Target, ATP-dependent RNA helicase HrpB C-terminal domain-containing protein from bacteria: MCEVLWGMLSYGQQQEVRSIAPSHITVPAGSEIRLEYRLGTEAPVLRVRLQECFGLADTPAVDRGRRPVLMELLSPGFKPVQLTSDLRSFWSGTYFEVRKELRRRYPKHSWPENPLEAEAVRGVQKRR

Starting minibinder: MSFEFSEPRDVQRLEKELKQNLQFILRFLRRNPGGASDPAIRRRFRRAIRRFERRYRRNRRYFRKNDNVFARIVFLLRRLLQ

In silico complex, binder last:
Amino acid sequence: MCEVLWGMLSYGQQQEVRSIAPSHITVPAGSEIRLEYRLGTEAPVLRVRLQECFGLADTPAVDRGRRPVLMELLSPGFKPVQLTSDLRSFWSGTYFEVRKELRRRYPKHSWPENPLEAEAVRGVQKRR
Amino acid sequence: MSFEFSEPRDVQRLEKELKQNLQFILRFLRRNPGGASDPAIRRRFRRAIRRFERRYRRNRRYFRKNDNVFARIVFLLRRLLQ
Repeated sequence: MCEVLWGMLSYGQQQEVRSIAPSHITVPAGSEIRLEYRLGTEAPVLRVRLQECFGLADTPAVDRGRRPVLMELLSPGFKPVQLTSDLRSFWSGTYFEVRKELRRRYPKHSWPENPLEAEAVRGVQKRR
Repeated sequence: MSFEFSEPRDVQRLEKELKQNLQFILRFLRRNPGGASDPAIRRRFRRAIRRFERRYRRNRRYFRKNDNVFARIVFLLRRLLQ
């Protein structure tokens, strides 16, 4: 079924789909995360843990940079924490409120005061 | 699941109709690259895309595996018609 629809596209059309509507985005922690395209919405959803996004200043975008994705930021336990299409604004404000709760609930993880200069990780706090 | 209501001919027929609708839209847009700026052509394509979406939604239980590819194709088509 998936291969049927994809196989209907010419090579040039497949390239255009990949460029305008990529299937995955790589985040700073190195994870390749599938974007969720939903009918009736303007932007796909990127579900990603918050600690994997440290160092990421701006919201990733599809459509060659013209359409920011909707980010569903998750806890280390993959529970929804925040929904945003403006990651830069999130880091400068709401992150600090969310950080208080995350430090309490996940004390073994690093929740830096400066997330833009922090190293993105997939797990608990790194040593050294 | 194979013993319940599986009717391969009906599913194959629906798949063929979806394929034909998509190929028609894509073929027309390829032949008419300036057509994206013509309001009458844009309205016709918006209607065709809505029909394609409705047909898929009504039969989603047979095509669930295609949801991501389908949604990405529709995203492209709507982008081309802006």

All structures and outcomes here reflect a computed view of the interface, and none is a laboratory measurement.

## Variant 1

Modelling aspartate in place of binder Tyr62, with leucine in place of Phe70, suggests poorer binding than the starting design, which remains the reference. Position 62, in helix 2, makes no stable target contact either way. Phe70, in helix 3, packs against target Leu5 and Leu39, whereas leucine only grazes them. The smaller side chain may underfill this hydrophobic space, although the two mutations cannot be separated.

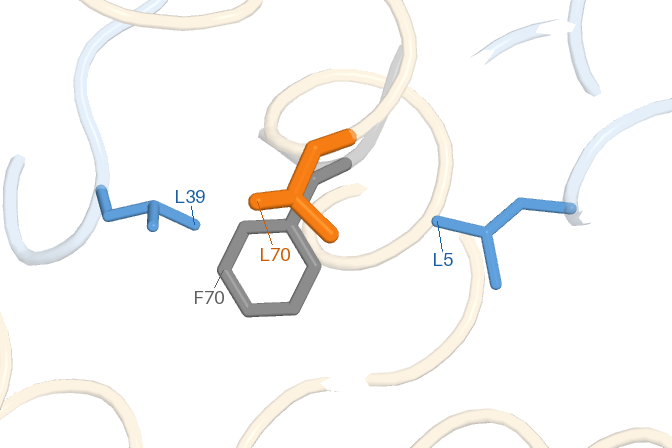
Leucine (orange) in place of binder Phe70 (gray), with target Leu5 and Leu39 (blue). These views use one predicted model apiece and draw its polar contacts as dashes; the text goes by what most predictions agree on, which may be fewer bonds.

## Variant 2

Judged against the reference, isoleucine in place of binder Leu26 confers diminished predicted binding. Leu26, in helix 1, rests against target Gln13, but the variant cannot be placed on the target with confidence. Branching near the backbone may suit this helical site less well, though there are no reliable new contacts to support that inference.

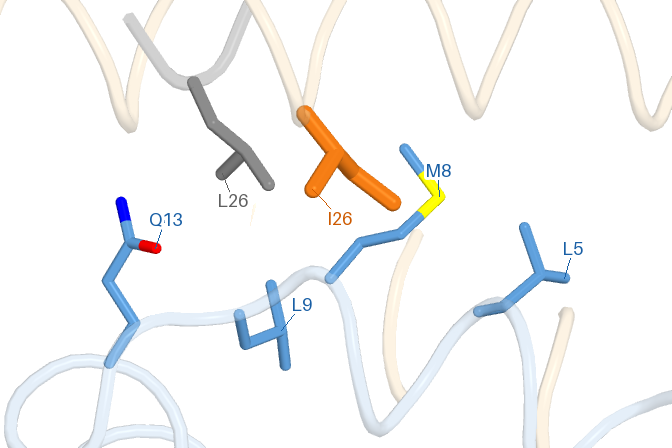
Isoleucine in place of binder Leu26, with target Leu5, Met8, Leu9 and Gln13.

## Variant 3

With phenylalanine in place of binder Asp38, predicted binding deteriorates. This loop aspartate has no lasting contact with the target, and the variant yields no dependable binding arrangement. The contacts therefore leave the result unexplained.

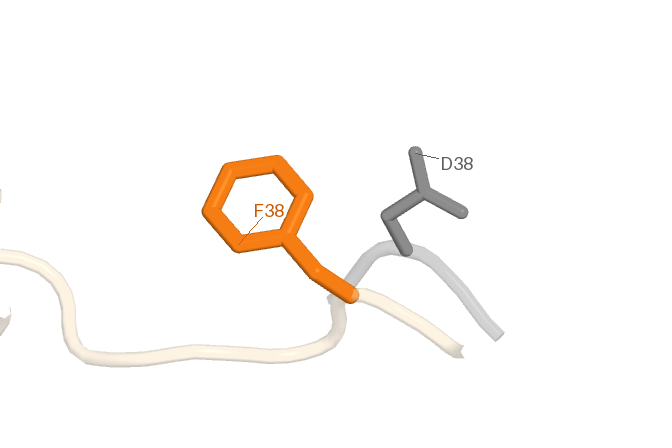
Phenylalanine in place of binder Asp38, with no target residue near enough to draw.

## Variant 4

Modelled binding with tryptophan in place of binder Lys19 is impaired. The helix 1 lysine lies against target Met8, and tryptophan extends this contact to Leu5 and Leu9. However, binder Glu15 loses target Val4, and binder Val69 loses target Leu5 and Trp6. The bulky indole may cover this nonpolar patch at the expense of neighbouring contacts.

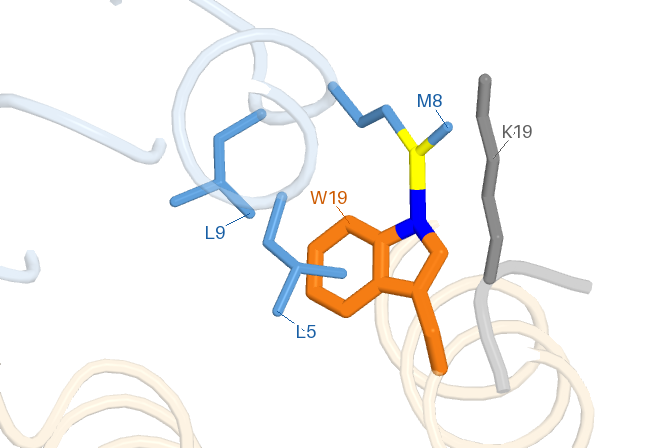
Tryptophan in place of binder Lys19, with target Leu5, Met8 and Leu9.

## Variant 5

With proline in place of binder Ala40 and alanine in place of Leu76, binding is expected to increase relative to the reference. Position 40, in helix 2, has no stable target contact before or after. In helix 3, Ala76 keeps the leucine's contacts with target Val17 and Ile20 but gives up Glu16. Binder Ala71 gains target Arg38 and Leu39, and binder Arg72 trades target Val17 for Trp6.

A smaller residue may let helix 3 settle differently, or proline may stiffen the binder, but neither effect is isolated. Both mutations enter the reference.

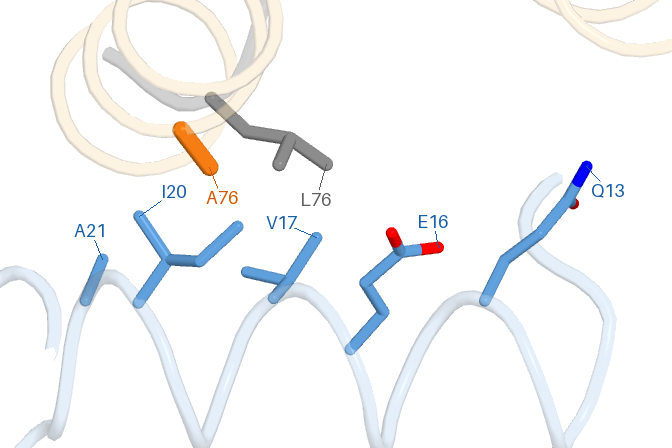
Alanine in place of binder Leu76, with target Glu16, Val17 and Ile20 among the residues shown.

## Variant 6

In silico, glutamate in place of binder Leu18, with methionine in place of Leu26, should lower affinity. Both lie in helix 1. Glu18 meets target Met8 more fully than leucine does, but brings a charge to a nonpolar side chain. Met26 retains target Gln13 while losing Leu9, and binder Leu22 loses target Met8. Either mutation could account for the decline.

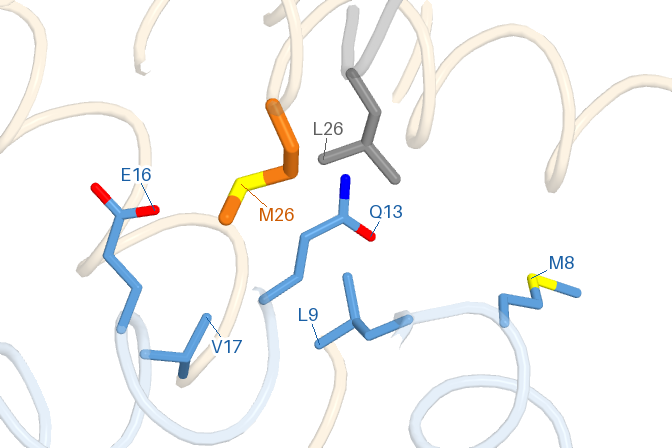
Methionine in place of binder Leu26, with target Met8, Leu9, Gln13, Glu16 and Val17.

## Variant 7

Modelling methionine in place of binder Glu15 suggests essentially unchanged binding. The helix 1 glutamate only brushes target Met1, whereas methionine packs against Val4 and Leu5. This added hydrophobic contact may be offset by binder Leu22 losing target Met8. The reference keeps Glu15.

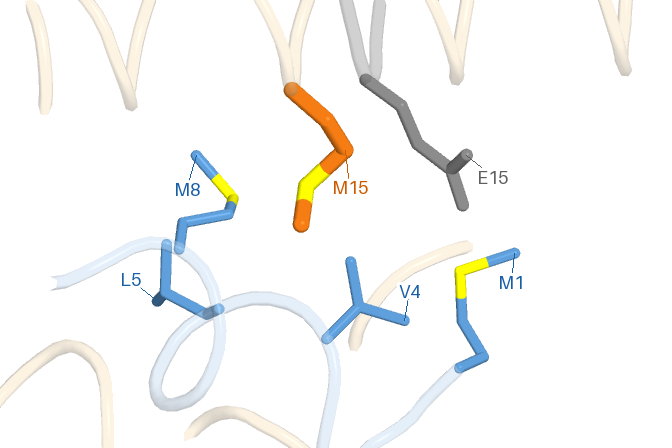
Methionine in place of binder Glu15, with target Met1, Val4, Leu5 and Met8.

## Variant 8

Judged against the reference, histidine in place of binder Ile73 confers weaker predicted binding. From helix 3, isoleucine sits against target Leu5 and Leu9, while histidine contacts Leu5 and Trp6. Binder Phe70 also loses target Leu5, and binder Arg72 loses target Trp6. A flat, polar ring probably fits between the leucines less well than an aliphatic side chain.

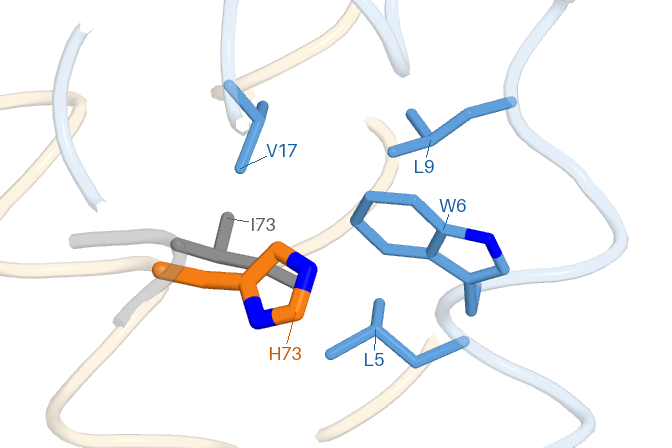
Histidine in place of binder Ile73, with target Leu5, Trp6, Leu9 and Val17.

## Variant 9

With aspartate in place of binder Glu15 and tyrosine in place of Phe70, binding probably deteriorates. The shorter Asp15 loses the marginal contact with target Met1. Tyr70 keeps target Leu5 but loses Leu39, perhaps because its hydroxyl is poorly suited to that nonpolar neighbour. As with leucine at position 70, a second mutation prevents firm attribution.

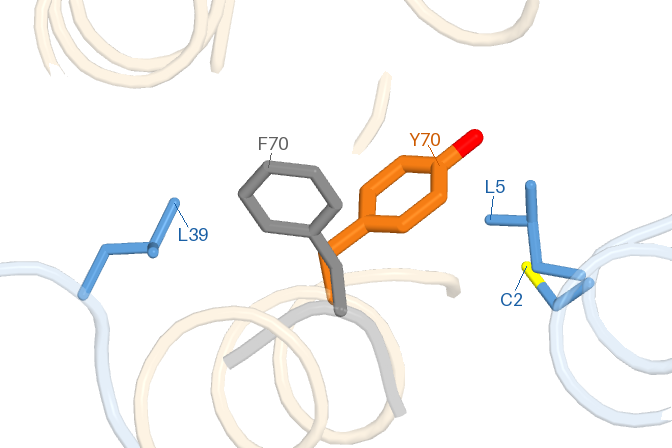
Tyrosine in place of binder Phe70, with target Cys2, Leu5 and Leu39.

## Variant 10

Predicted binding with glutamine in place of binder Lys65 is preserved. Although this loop lysine touches target Cys2 in the starting design, it has no persistent target contact in the current reference, and neither does glutamine. Its charge appears to matter little, and the reference is retained.

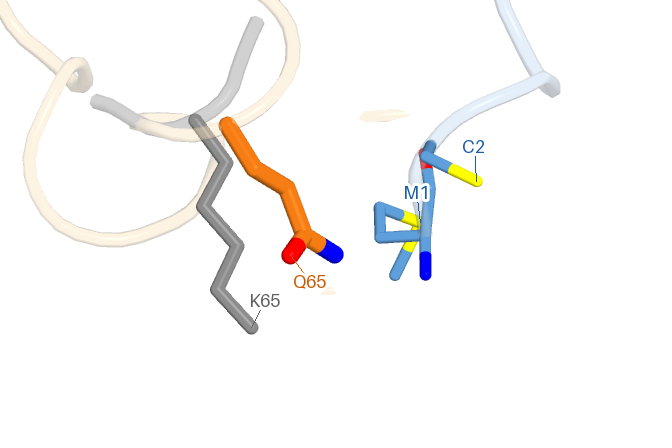
Glutamine in place of binder Lys65, with target Met1 and Cys2.

## Variant 11

With aspartate in place of binder Glu15 and tyrosine in place of Leu80, binding is expected to fall far below the reference. Asp15 again has no stable target partner. Leu80, in helix 3, packs against target Glu16 and Ile20, but tyrosine keeps only Glu16. Binder Leu22, Leu26 and Phe70 lose target Met8, Gln13 and Leu39, respectively. These dispersed losses suggest a less snug interface, which cannot be assigned to either mutation alone.

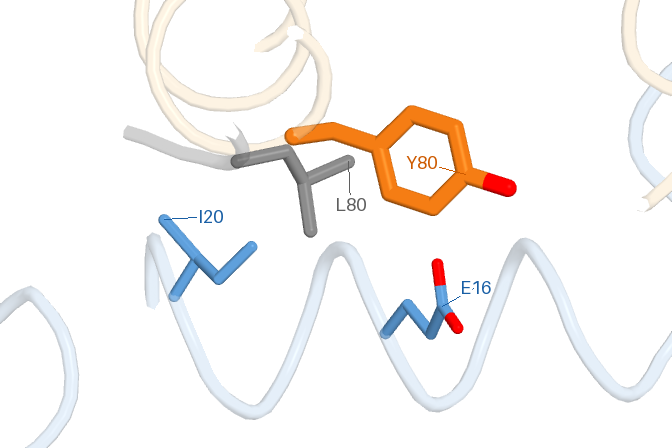
Tyrosine in place of binder Leu80, with target Glu16 and Ile20.

## Variant 12

In silico, proline in place of binder Asn68 should lower affinity. Asn68, early in helix 3, hydrogen-bonds to the backbone of target Tyr37. Proline has no hydrogen-bonding side chain and makes only glancing contact with target Arg34 and Tyr37. A new salt bridge between binder Arg78 and target Glu42 apparently fails to compensate.

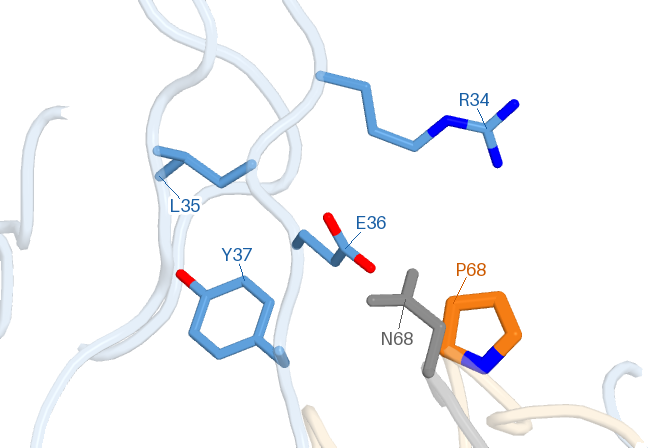
Proline in place of binder Asn68, with target Arg34, Leu35, Glu36 and Tyr37.

## Variant 13

Modelling lysine in place of binder Arg72 suggests poorer binding. This helix 3 arginine lies against target Trp6, Ala21, Ser23 and Tyr37 and hydrogen-bonds to the Ala21 backbone, despite the like charge of nearby target Arg18. Lysine keeps the packing with Ala21 and Tyr37, but loses Trp6 and hydrogen-bonds to Ser23 instead. Since both residues are positive, the reach and flat shape of the guanidinium group probably make the difference.

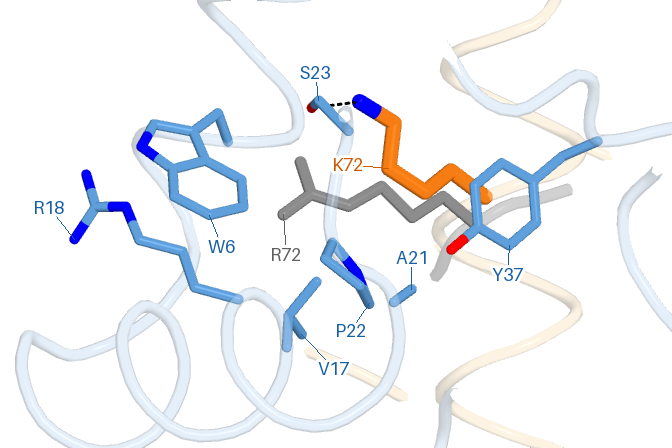
Lysine in place of binder Arg72, with target Trp6, Arg18, Ala21, Ser23 and Tyr37 among the residues shown.

## Variant 14

Judged against the reference, phenylalanine in place of binder Lys19 confers improved predicted binding and is carried forward. Where lysine contacts only target Met8, the ring covers Leu5, Met8 and Leu9. Binder Glu15 gains target Leu5, while binder Gln23 packs against target Leu9 and hydrogen-bonds to Gln13. A few contacts are lost, including that of binder Phe70 with target Leu39.

Tryptophan reaches the same target residues with the opposite outcome, albeit in an earlier reference. The smaller ring may cover the patch with less crowding.

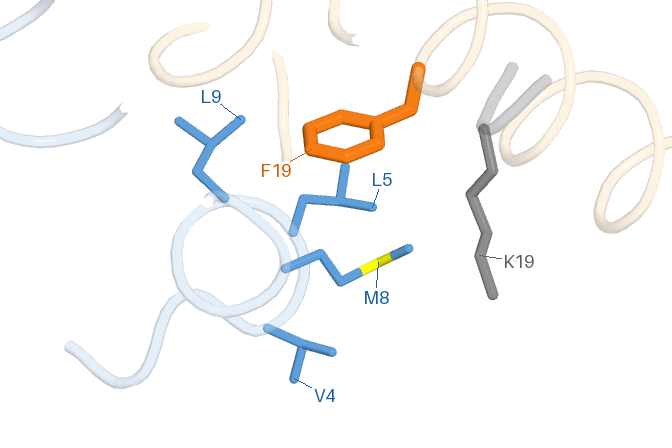
Phenylalanine in place of binder Lys19, with target Val4, Leu5, Met8 and Leu9.

## Variant 15

With tyrosine in place of both binder Val69 and Leu80, predicted binding deteriorates. Val69, in helix 3, only skims target Leu5 and Trp6, whereas Tyr69 packs against Cys2 and Leu5 and hydrogen-bonds to the Cys2 backbone. Tyr80 keeps target Ile20 and adds hydrogen bonds with Gln13, Glu16 and Arg64. However, the binder shifts on the target, and its Phe19 loses target Met8 and Leu9. The new contacts may not repay that displacement.

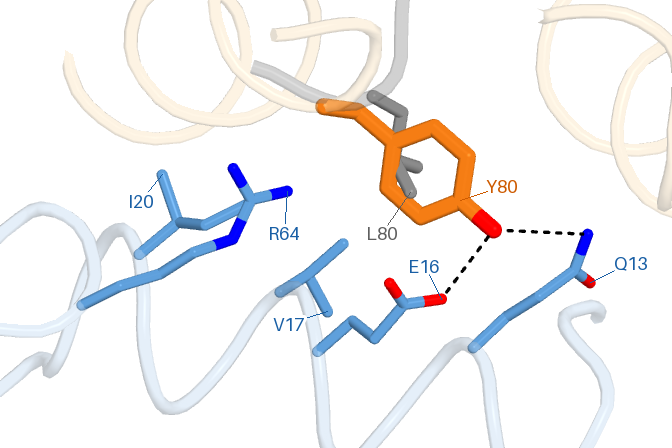
Tyrosine in place of binder Leu80, with the previous binder overlaid on the new pose and target Gln13, Glu16, Val17, Ile20 and Arg64.

## Variant 16

Computed binding with glutamine in place of binder Glu15 is impaired. Glutamate now rests against target Leu5, while glutamine has no consistent target contact. Binder Phe19 trades target Leu9 for Met1 and Val4, and binder Gln23 loses its hydrogen bond to the target Met8 backbone. Because methionine is tolerated at position 15 in an earlier reference, altered helix 1 packing seems a likelier explanation than a need for charge.

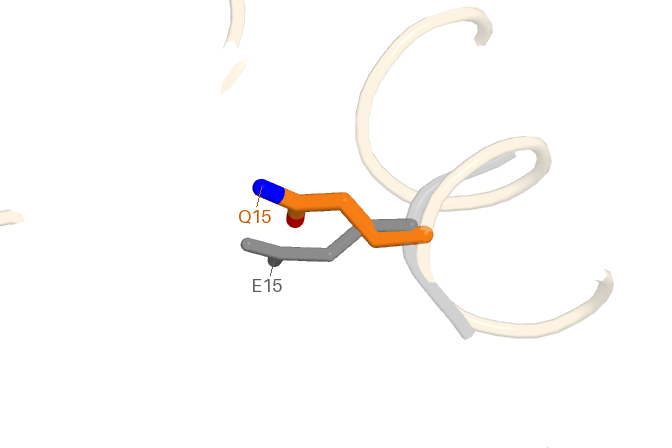
Glutamine in place of binder Glu15, with the previous binder overlaid on the new pose and no target residue near enough to draw.

## Variant 17

With leucine in place of binder Ala71, binding is expected to increase, and this variant becomes the reference. The helix 3 alanine contacts target Tyr37, Arg38 and Leu39, while leucine contacts only Tyr37 and Leu39. Binder Glu53 and Arg57 gain target Leu39 as binder Phe52 loses it, and binder Asn68 loses its hydrogen bond to target Tyr37. The larger nonpolar side chain probably fills the space beside Tyr37 and Leu39 more completely.

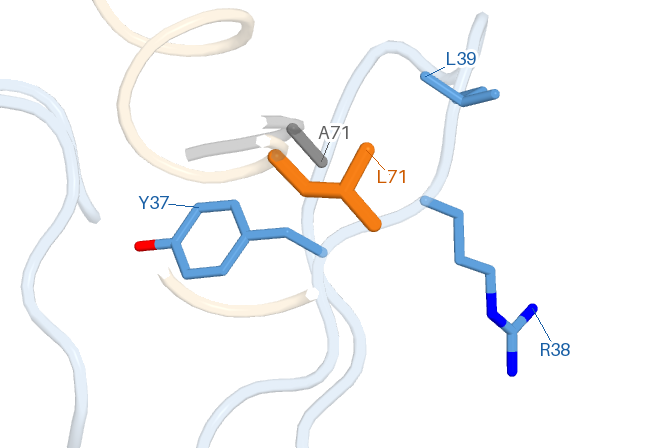
Leucine in place of binder Ala71, with target Tyr37, Arg38 and Leu39.

## Final design and target preferences

The best design carries Phe19, Pro40, Leu71 and Ala76. Its interface is modelled with confidence, and its predicted binding is far better than that of the starting design.

Final sequence: MSFEFSEPRDVQRLEKELFQNLQFILRFLRRNPGGASDPPIRRRFRRAIRRFERRYRRNRRYFRKNDNVFLRIVFALRRLLQ

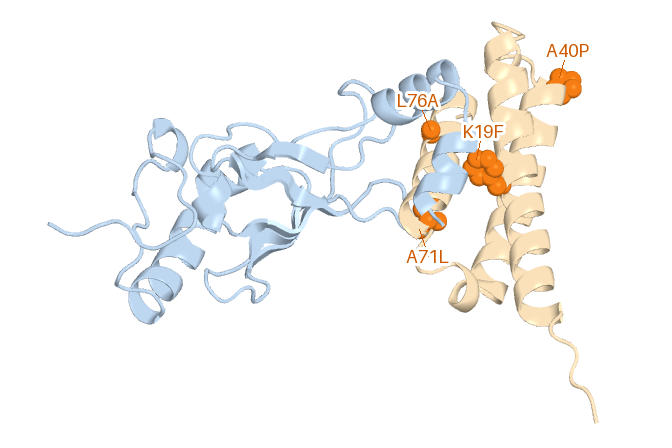
The final complex, with the target in pale blue, the binder in pale orange and the mutated side chains as orange spheres.

The predictions favor close nonpolar packing on target Leu5, Met8 and Leu9, supplied by phenylalanine at binder position 19, alongside Phe70 and Ile73. On target Tyr37 and Leu39, they favor leucine at binder position 71. Against target Val17 and Ile20, a small residue suffices at binder position 76, although alanine is tested only together with Pro40. Binder Leu26 and Leu80 are best retained, as is arginine at position 72, which reaches both target Trp6 and the Ala21 backbone.

Other final contacts are untested by mutation. Binder Phe75 packs against target Ile20, Tyr37 and their neighbours, and binder Arg30, Arg78 and Arg79 form salt bridges with target Glu16, Glu42 and Asp63, respectively.

In the binder, the predictions disfavor tryptophan at 19, isoleucine at 26, phenylalanine at 38, proline at 68, lysine at 72, histidine at 73 and glutamine at 15. Aspartate at 15, replacements for Phe70 and tyrosine at 80 also fare poorly, though only in paired mutations. Overall, they favor side chains sized to fit the target's nonpolar patches without displacing neighbouring contacts.